# Antibody side chains at the surface of a DZANK-type domain

The target is a DZANK-type domain-containing protein from Bacillales.

Target sequence: MADKDELQTCVRCKYVAVKEDKYCIRCGAPLKNRCTKEKSLMHKGCYKVNKADAKFCADCGTETTFNQLGLI

Starting antibody Fv, numbered sequentially along each chain: VH: QVQLQQPGADLVRPGVSVKLSCKASGYTSIFYTMNWVKQRPGQGLEWIGMIIYLAGITRLSQKFKDKATLTVDKSSSTAYMQLSSPTSEDSAVYYCARIEAGEELKVYWGQGTLVTVSA VL: DIVLTQSPASLTVSLGQRATISCRASKSLSTLDLTWLEWYQQKPGQPPKLLIYRASNLASGIPARFSGSGSRTDFTLTINPVEADDVATYYCQQLLQTPFTFGGGTKLEIK

The predicted pose of the binder on its target:
């Protein structure tokens, strides 16, 4: 069994992926619920990884990846 | 209903790379992988690799890492597999298989392309 | 790479009887409470067709006379009762890790 840092479960298909994967190799969904706030000339991007059930980023209030893609 | 179209056959000269196509129609999901499978005449199934549609990330069997290149053209809904430097060992049927894994698993297969590498 | 060993290589049964096909993995296919093994049916000249996923879940549109069982390394596909339409080659495939390898296949014939 991998330690806690090596476990991530796909929210879409429940596949248990290795920690370095960014996308589920079973269903193709993203594995991390990142803030979607992009870098601009006026602002540094946010890219905070949020809890899997978070619809909005805890740091900046911008929609999360999982919410934007309809995974939650 | 997703349908995958592959050309039925392709006659290939040794050493001349070939690009096999797998065109999808009638789909709405962005969460899928496209897999490629080789089957030589009278032989079993052999997994070549897969590409994650959303991210363009690939995984290949080690046997095929220098043989196959997988791509997706999102504008035409077509997946491709290029076979480099074909030999007679590459003569086979090549299937594409679209895997939509969620609560329920849906798998769609193309009809396969028979690649014949001329002697 | 995970090796899947199917047995028997071929199997002949009578109509109406039970067919049992085995798949053994070189490594446990279970993570937490899920098991990453699928069964496919393939008839000559056709692509494979999914029968069973996650070891025991019947795929949509597949008759209930097909069933899958087993866990970790030892898996069984059962066809009961066998019908004429079941003449085919059957493959197991593991989805635990890439490369997603197949078993060598089991050819089912009816006597």
């Amino acid at each position: 069994m991998a330690d806690k840092d090596e476990l991530q479960t796909c929210v879409r298909c429940k596949y248990v992926a290795v920690k370095e994967d960014k996308y589920c190799i079973r269903c193709g969904a993203p594995l991390k619920n990142r803030c979607t706030k992009e870098k601009s000339l006026m602002h540094k991007g946010c890219y905070k990884v949020n809890k899997a059930d978070a619809k909005f980023c805890a740091d900046c209030g911008t929609e999360t990846t999982f919410n934007q893609l309809g995974l939650i | 209903q997703v349908q995958l179209q592959q050309p039925g056959a392709d006659l290939v000269r040794p050493g001349v790379s070939v690009k096999l196509s797998c065109k999808a129609s009638g789909y709405t999901s962005i969460f899928y992988t496209m897999n490629w499978v080789k089957q030589r005449p009278g032989q079993g199934l052999e997994w070549i690799g897969m590409i994650i549609y959303l991210a363009g990330i690939t995984r290949l069997s080690q046997k095929f890492k220098d043989k196959a290149t997988l791509t997706v053209d999102k504008s035409s809904s077509t997946a491709y597999m290029q076979l480099s430097s074909p030999t007679s060992e590459d003569s086979a049927v090549y299937y594409c298989a679209r895997i939509e894994a969620g609560e329920e698993l849906k798998v769609y297969w193309g009809q396969g392309t028979l690649v014949t590498v001329s002697a | 790479d995970i090796v899947l060993t199917q047995s028997p290589a071929s199997l002949t049964v009578s109509l109406g009887q039970r067919a049992t096909i085995s798949c053994r993995a070189s490594k446990s296919l279970s993570t937490l409470d899920l098991t990453w093994l699928e069964w496919y049916q393939q008839k000559p000249g056709q692509p494979p067709k999914l029968l069973i996923y996650r070891a025991s879940n019947l795929a949509s549109g597949i008759p209930a006379r097909f069933s899958g069982s087993g866990s970790r390394t030892d898996f069984t596909l059962t066809i009961n009762p066998v019908e004429a339409d079941d003449v085919a080659t059957y493959y197991c495939q593991q989805l635990l890790q890439t490369p997603f390898t197949f078993g060598g296949g089991t050819k089912l014939e009816i006597k």

All structures and outcomes here are computed predictions rather than measurements, and real binding may differ.

## The first and third loops of each chain

The first mutant, light L34V, is predicted to be tolerated, and the starting design remains the running best. Leucine rests against target K14, whereas the shorter valine finds no steady partner. Small rearrangements elsewhere may offset the loss.

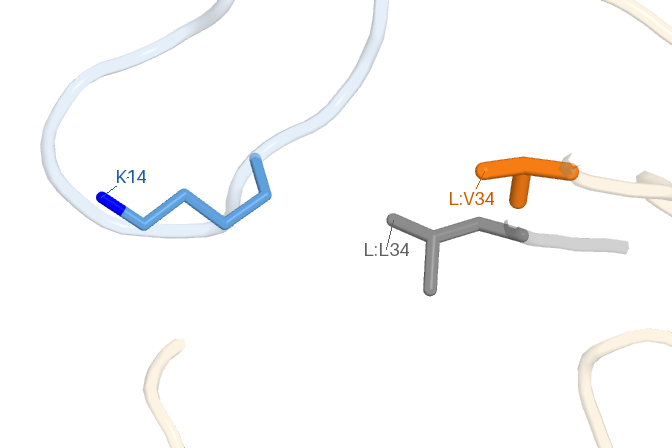
Light L34V beside target K14, with the old side chain gray, the new one orange and the target blue. The close-ups each come from a single predicted structure, whose polar contacts are dashed; only those that persist from model to model count as bonds in the text.

With heavy F31L and heavy L105T, the modelled interface improves, and both swaps enter the running best. Leucine keeps phenylalanine's contacts with target R12, A29, L69 and L71 and adds a backbone hydrogen bond to R12. Threonine largely withdraws from target R26, which heavy I99 now meets. A flexible aliphatic side chain may suit the mostly nonpolar patch, but neither swap is tested alone.

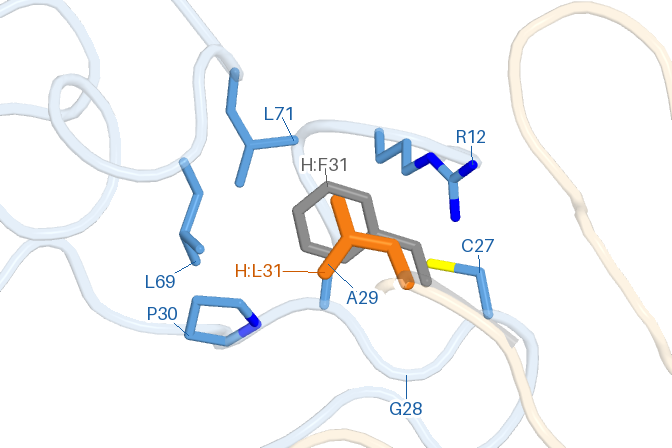
Heavy F31L among target R12, A29, L69 and L71.

Heavy A101D with light W36Y is expected to hurt and is not kept. Aspartate gains a salt bridge to target R26, while tyrosine trades contact with target K14 for a hydrogen bond to the V16 backbone. These polar gains may not repay the cost of desolvating a charge and shrinking an aromatic ring.

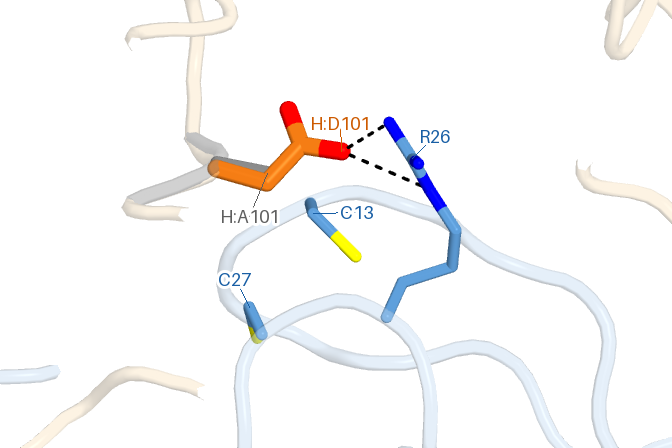
Heavy A101D near target C13, R26 and C27.

## The heavy-chain loops around target Y23 and C27

The reversion heavy L31F, paired with heavy L54Y, underperforms in silico and is set aside. Phenylalanine adds target P30 to leucine's partners, and tyrosine lies against target Y23 as its predecessor does. The contacts do not explain the decline.

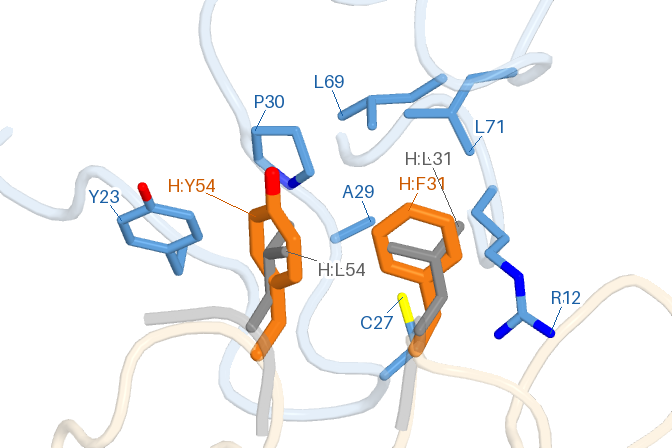
Heavy L31F and L54Y with target R12, Y23, A29 and P30.

Two swaps to serine, heavy Y32S and heavy A55S, are predicted to weaken binding and are dropped. The first retains a backbone hydrogen bond to target C27, and the second still meets target Y23. Any cost may lie in loop support or added polarity, since the partners are unchanged.

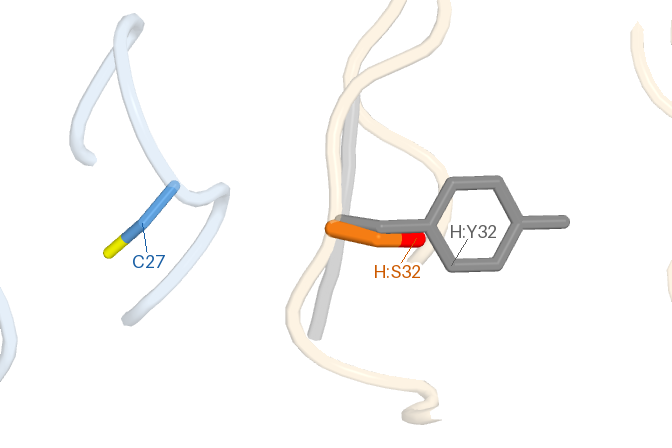
Heavy Y32S beside target C27.

Heavy I52K with light T31Y is predicted to be severely damaging, so the running best stands. The mutant cannot be placed reliably on the target, leaving its contacts unknown. Isoleucine lies against target Y23, I25 and G28, where a charge is plausibly unwelcome, but tyrosine could also crowd the threonine's site at target V16.

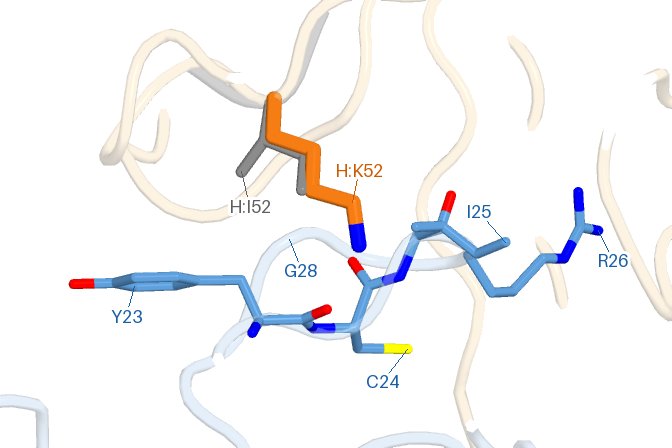
Heavy I52K, laid onto the earlier design's pose, near target Y23, I25 and G28.

Heavy A55E with heavy I99V is expected to make little difference and is not carried forward. Glutamate preserves alanine's contact with target Y23 and adds a hydrogen bond to it, while valine only grazes target R26. The gain and loss may cancel, or both may be minor.

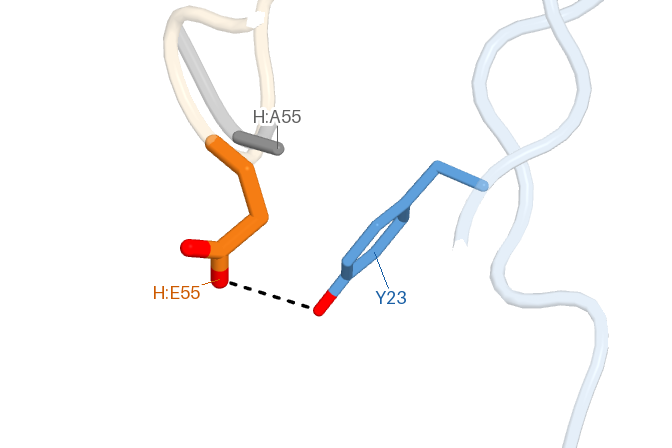
Heavy A55E beside target Y23.

The modelled interface deteriorates sharply with heavy T33E alone, which is rejected. Threonine hydrogen-bonds to the backbone of target R26; glutamate loses that bond and lies against target C27 and G28. Nearby, heavy L31 loses its hold on target R12 and A29. The longer, charged side chain apparently displaces its loop.

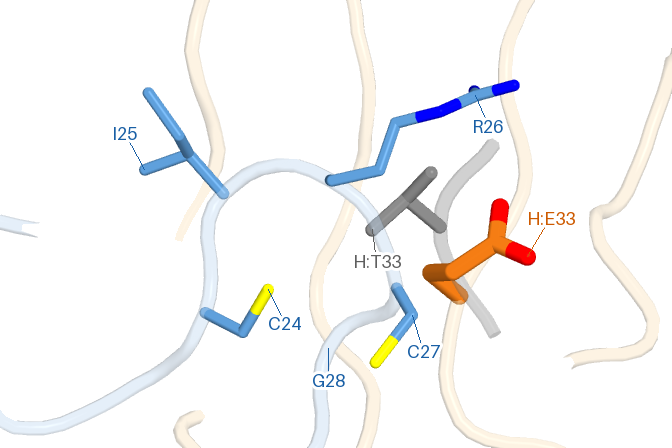
Heavy T33E along target C24 through G28.

## Light CDR1 and the heavy-chain contacts

Heavy A55L with light W36Y greatly underperforms in silico and is discarded. No dependable pose shows what becomes of alanine's contact with target Y23 or tryptophan's with target K14 and Y15. Heavy position 55 has already accepted the larger glutamate, so size alone is an unlikely explanation.

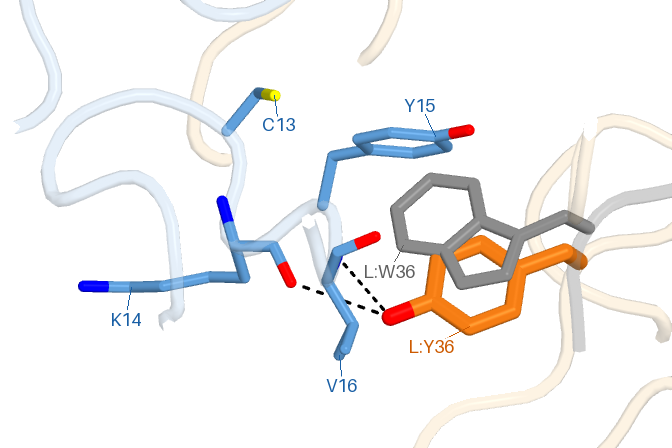
Light W36Y near target K14, Y15 and V16.

Combining heavy L31G with light W36Y is expected to hurt badly, and neither is kept. Glycine retains the backbone bond to target R12 but surrenders all of leucine's packing, and heavy Y32 loses its bond to target C27. Tyrosine again exchanges target K14 for the V16 backbone. Emptying the nonpolar patch is a plausible cost, although light W36Y, present in three unfavorable mutants, may contribute.

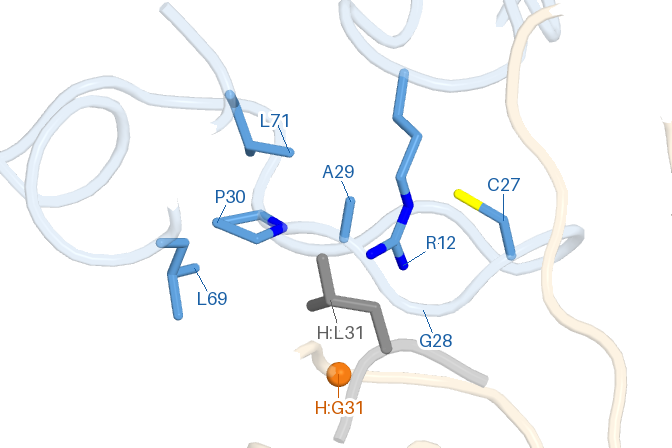
Heavy L31G facing target R12, A29, L69 and L71.

Light T31Q is predicted to strengthen binding and joins the running best. Threonine contacts only target V16, whereas glutamine also reaches Y15 and hydrogen-bonds to the V16 backbone. Its longer, amide-tipped side chain seems well matched to this strand. The gain comes despite lost heavy-chain contacts with target I25, R26 and C27.

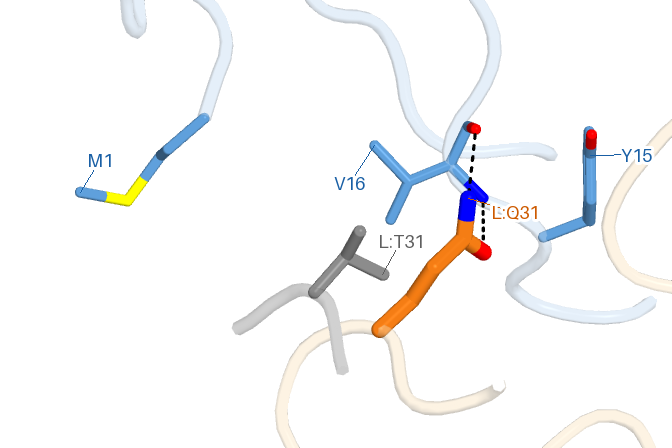
Light T31Q with target Y15 and V16.

Heavy R59K is predicted to be tolerated, without displacing the running best. Arginine forms a salt bridge with target D21, while lysine merely brushes target I25. That ion pair therefore appears to contribute little.

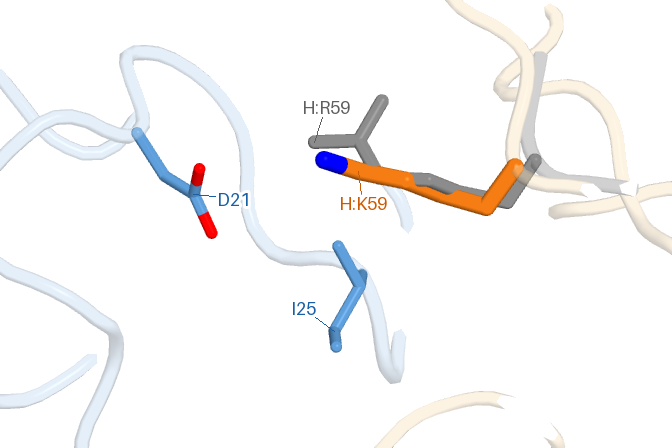
Heavy R59K near target D21 and I25.

With heavy Y32E and heavy L54M, the modelled interface deteriorates, and the pair is left behind. Methionine extends leucine's contact with target Y23 to P30 and L69, while glutamate, like tyrosine, hardly meets the target. Both mutants that replace heavy Y32 fare worse, suggesting a structural role for its ring, though neither isolates it.

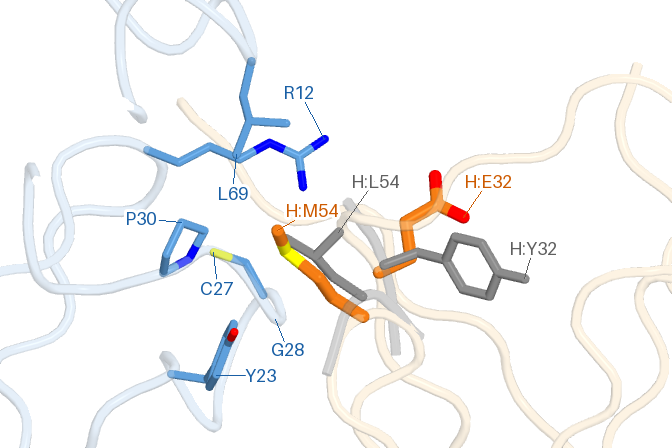
Heavy L54M and Y32E with target R12, Y23, P30 and L69.

## The loops surrounding target R26 and R12

The mutant carrying heavy A101V and light F100D outperforms in silico and becomes the running best. Valine keeps alanine's contacts and adds target C13. Aspartate gives up phenylalanine's packing against target I25 for a salt bridge to target R26, which loses its bridge to light E38 but gains a bond to the light L95 backbone. Heavy Y32 also recovers its bond to target C27. Fuller packing, a better-placed charge or both could be responsible.

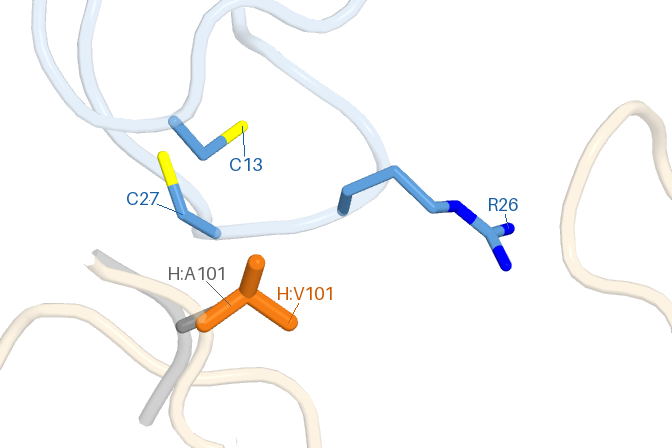
Heavy A101V beside target C13, R26 and C27.

Light L95F with light T98R is predicted to be highly damaging and is not adopted. Phenylalanine preserves leucine's packing and backbone bond with target R26, and arginine, like threonine, scarcely reaches the target. The contacts offer little explanation, although extra bulk or positive charge near target R26 could be unfavorable.

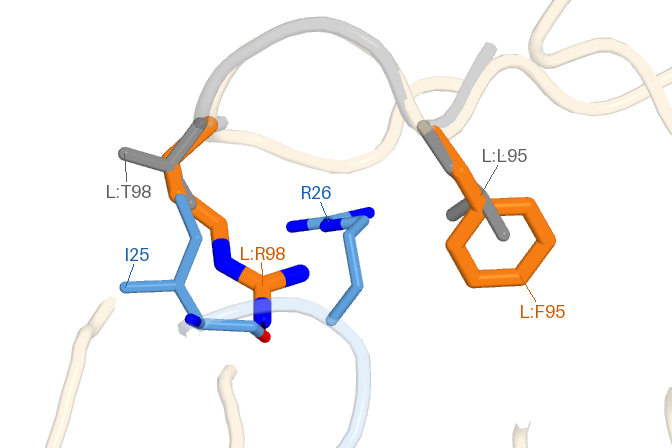
Light L95F and T98R near target I25 and R26.

Heavy L31D with light L32K is predicted to weaken binding, leaving the running best unchanged. Aspartate forms a salt bridge with target R12 but loses A29, and the backbone bonds from heavy Y32 and V101 disappear. The light-chain swap only shifts a glancing contact from target V16 to T9. An ion pair may be a poor substitute for nonpolar packing here.

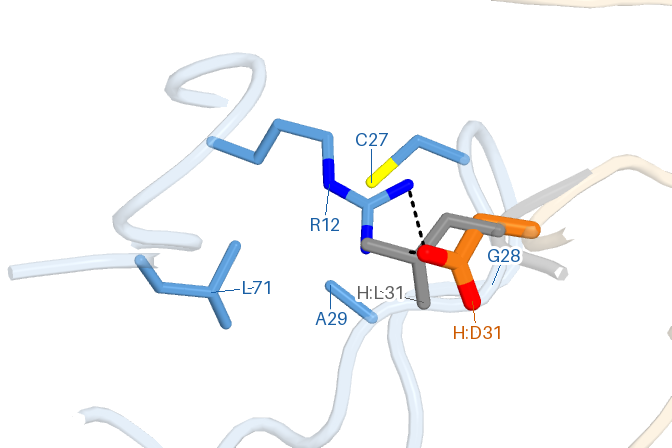
Heavy L31D with target R12, A29 and L71.

Heavy I52Y with light Q97L is expected to hurt substantially and is not retained. Tyrosine meets target Y23 and I25 instead of G28, and heavy Y32 loses its bond to target C27. Light position 97 only skims target Y15 in either form, so the likelier cause is the ring disturbing the heavy loops.

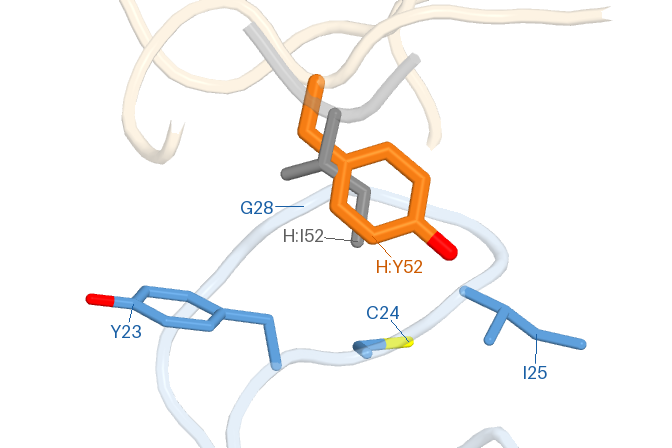
Heavy I52Y among target Y23, I25 and G28.

## The interface as a whole

The best design carries heavy F31L, A101V and L105T with light T31Q and F100D. It far outperforms the starting design in silico, and its interface is predicted with moderate confidence.

Final sequence: VH: QVQLQQPGADLVRPGVSVKLSCKASGYTSILYTMNWVKQRPGQGLEWIGMIIYLAGITRLSQKFKDKATLTVDKSSSTAYMQLSSPTSEDSAVYYCARIEVGEETKVYWGQGTLVTVSA VL: DIVLTQSPASLTVSLGQRATISCRASKSLSQLDLTWLEWYQQKPGQPPKLLIYRASNLASGIPARFSGSGSRTDFTLTINPVEADDVATYYCQQLLQTPDTFGGGTKLEIK

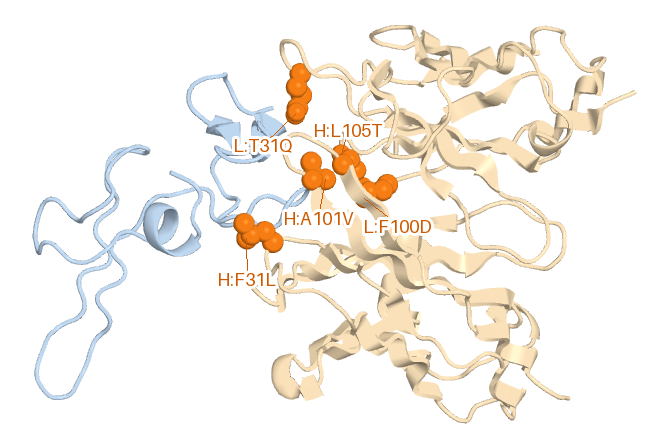
The final complex, with the target pale blue, the binder pale orange and side chains that differ from the start as orange spheres.

The predictions favor a binder that surrounds target R26 and hydrogen-bonds to the nearby backbone. In the best design, light D100 supplies the countercharge, while light W36, light L95 and heavy V101 provide nonpolar packing. Glutamine at light 31, reaching the target strand at Y15 and V16, is the only gain shown by a single swap. Evidence from paired swaps favors leucine at heavy 31 against target R12 and A29, tyrosine at heavy 32, and isoleucine at heavy 52 beside target G28. Heavy 33 appears to need a small side chain such as threonine. Heavy L54, A55 and I57 cover target Y23, while light 34 and heavy 59 accept conservative changes.

The predictions disfavor glutamate at heavy 33 most clearly. With less certain attribution, they also disfavor lysine or tyrosine at heavy 52, glycine or aspartate at heavy 31, tyrosine at light 36, and added bulk or positive charge in light CDR3 near target R26.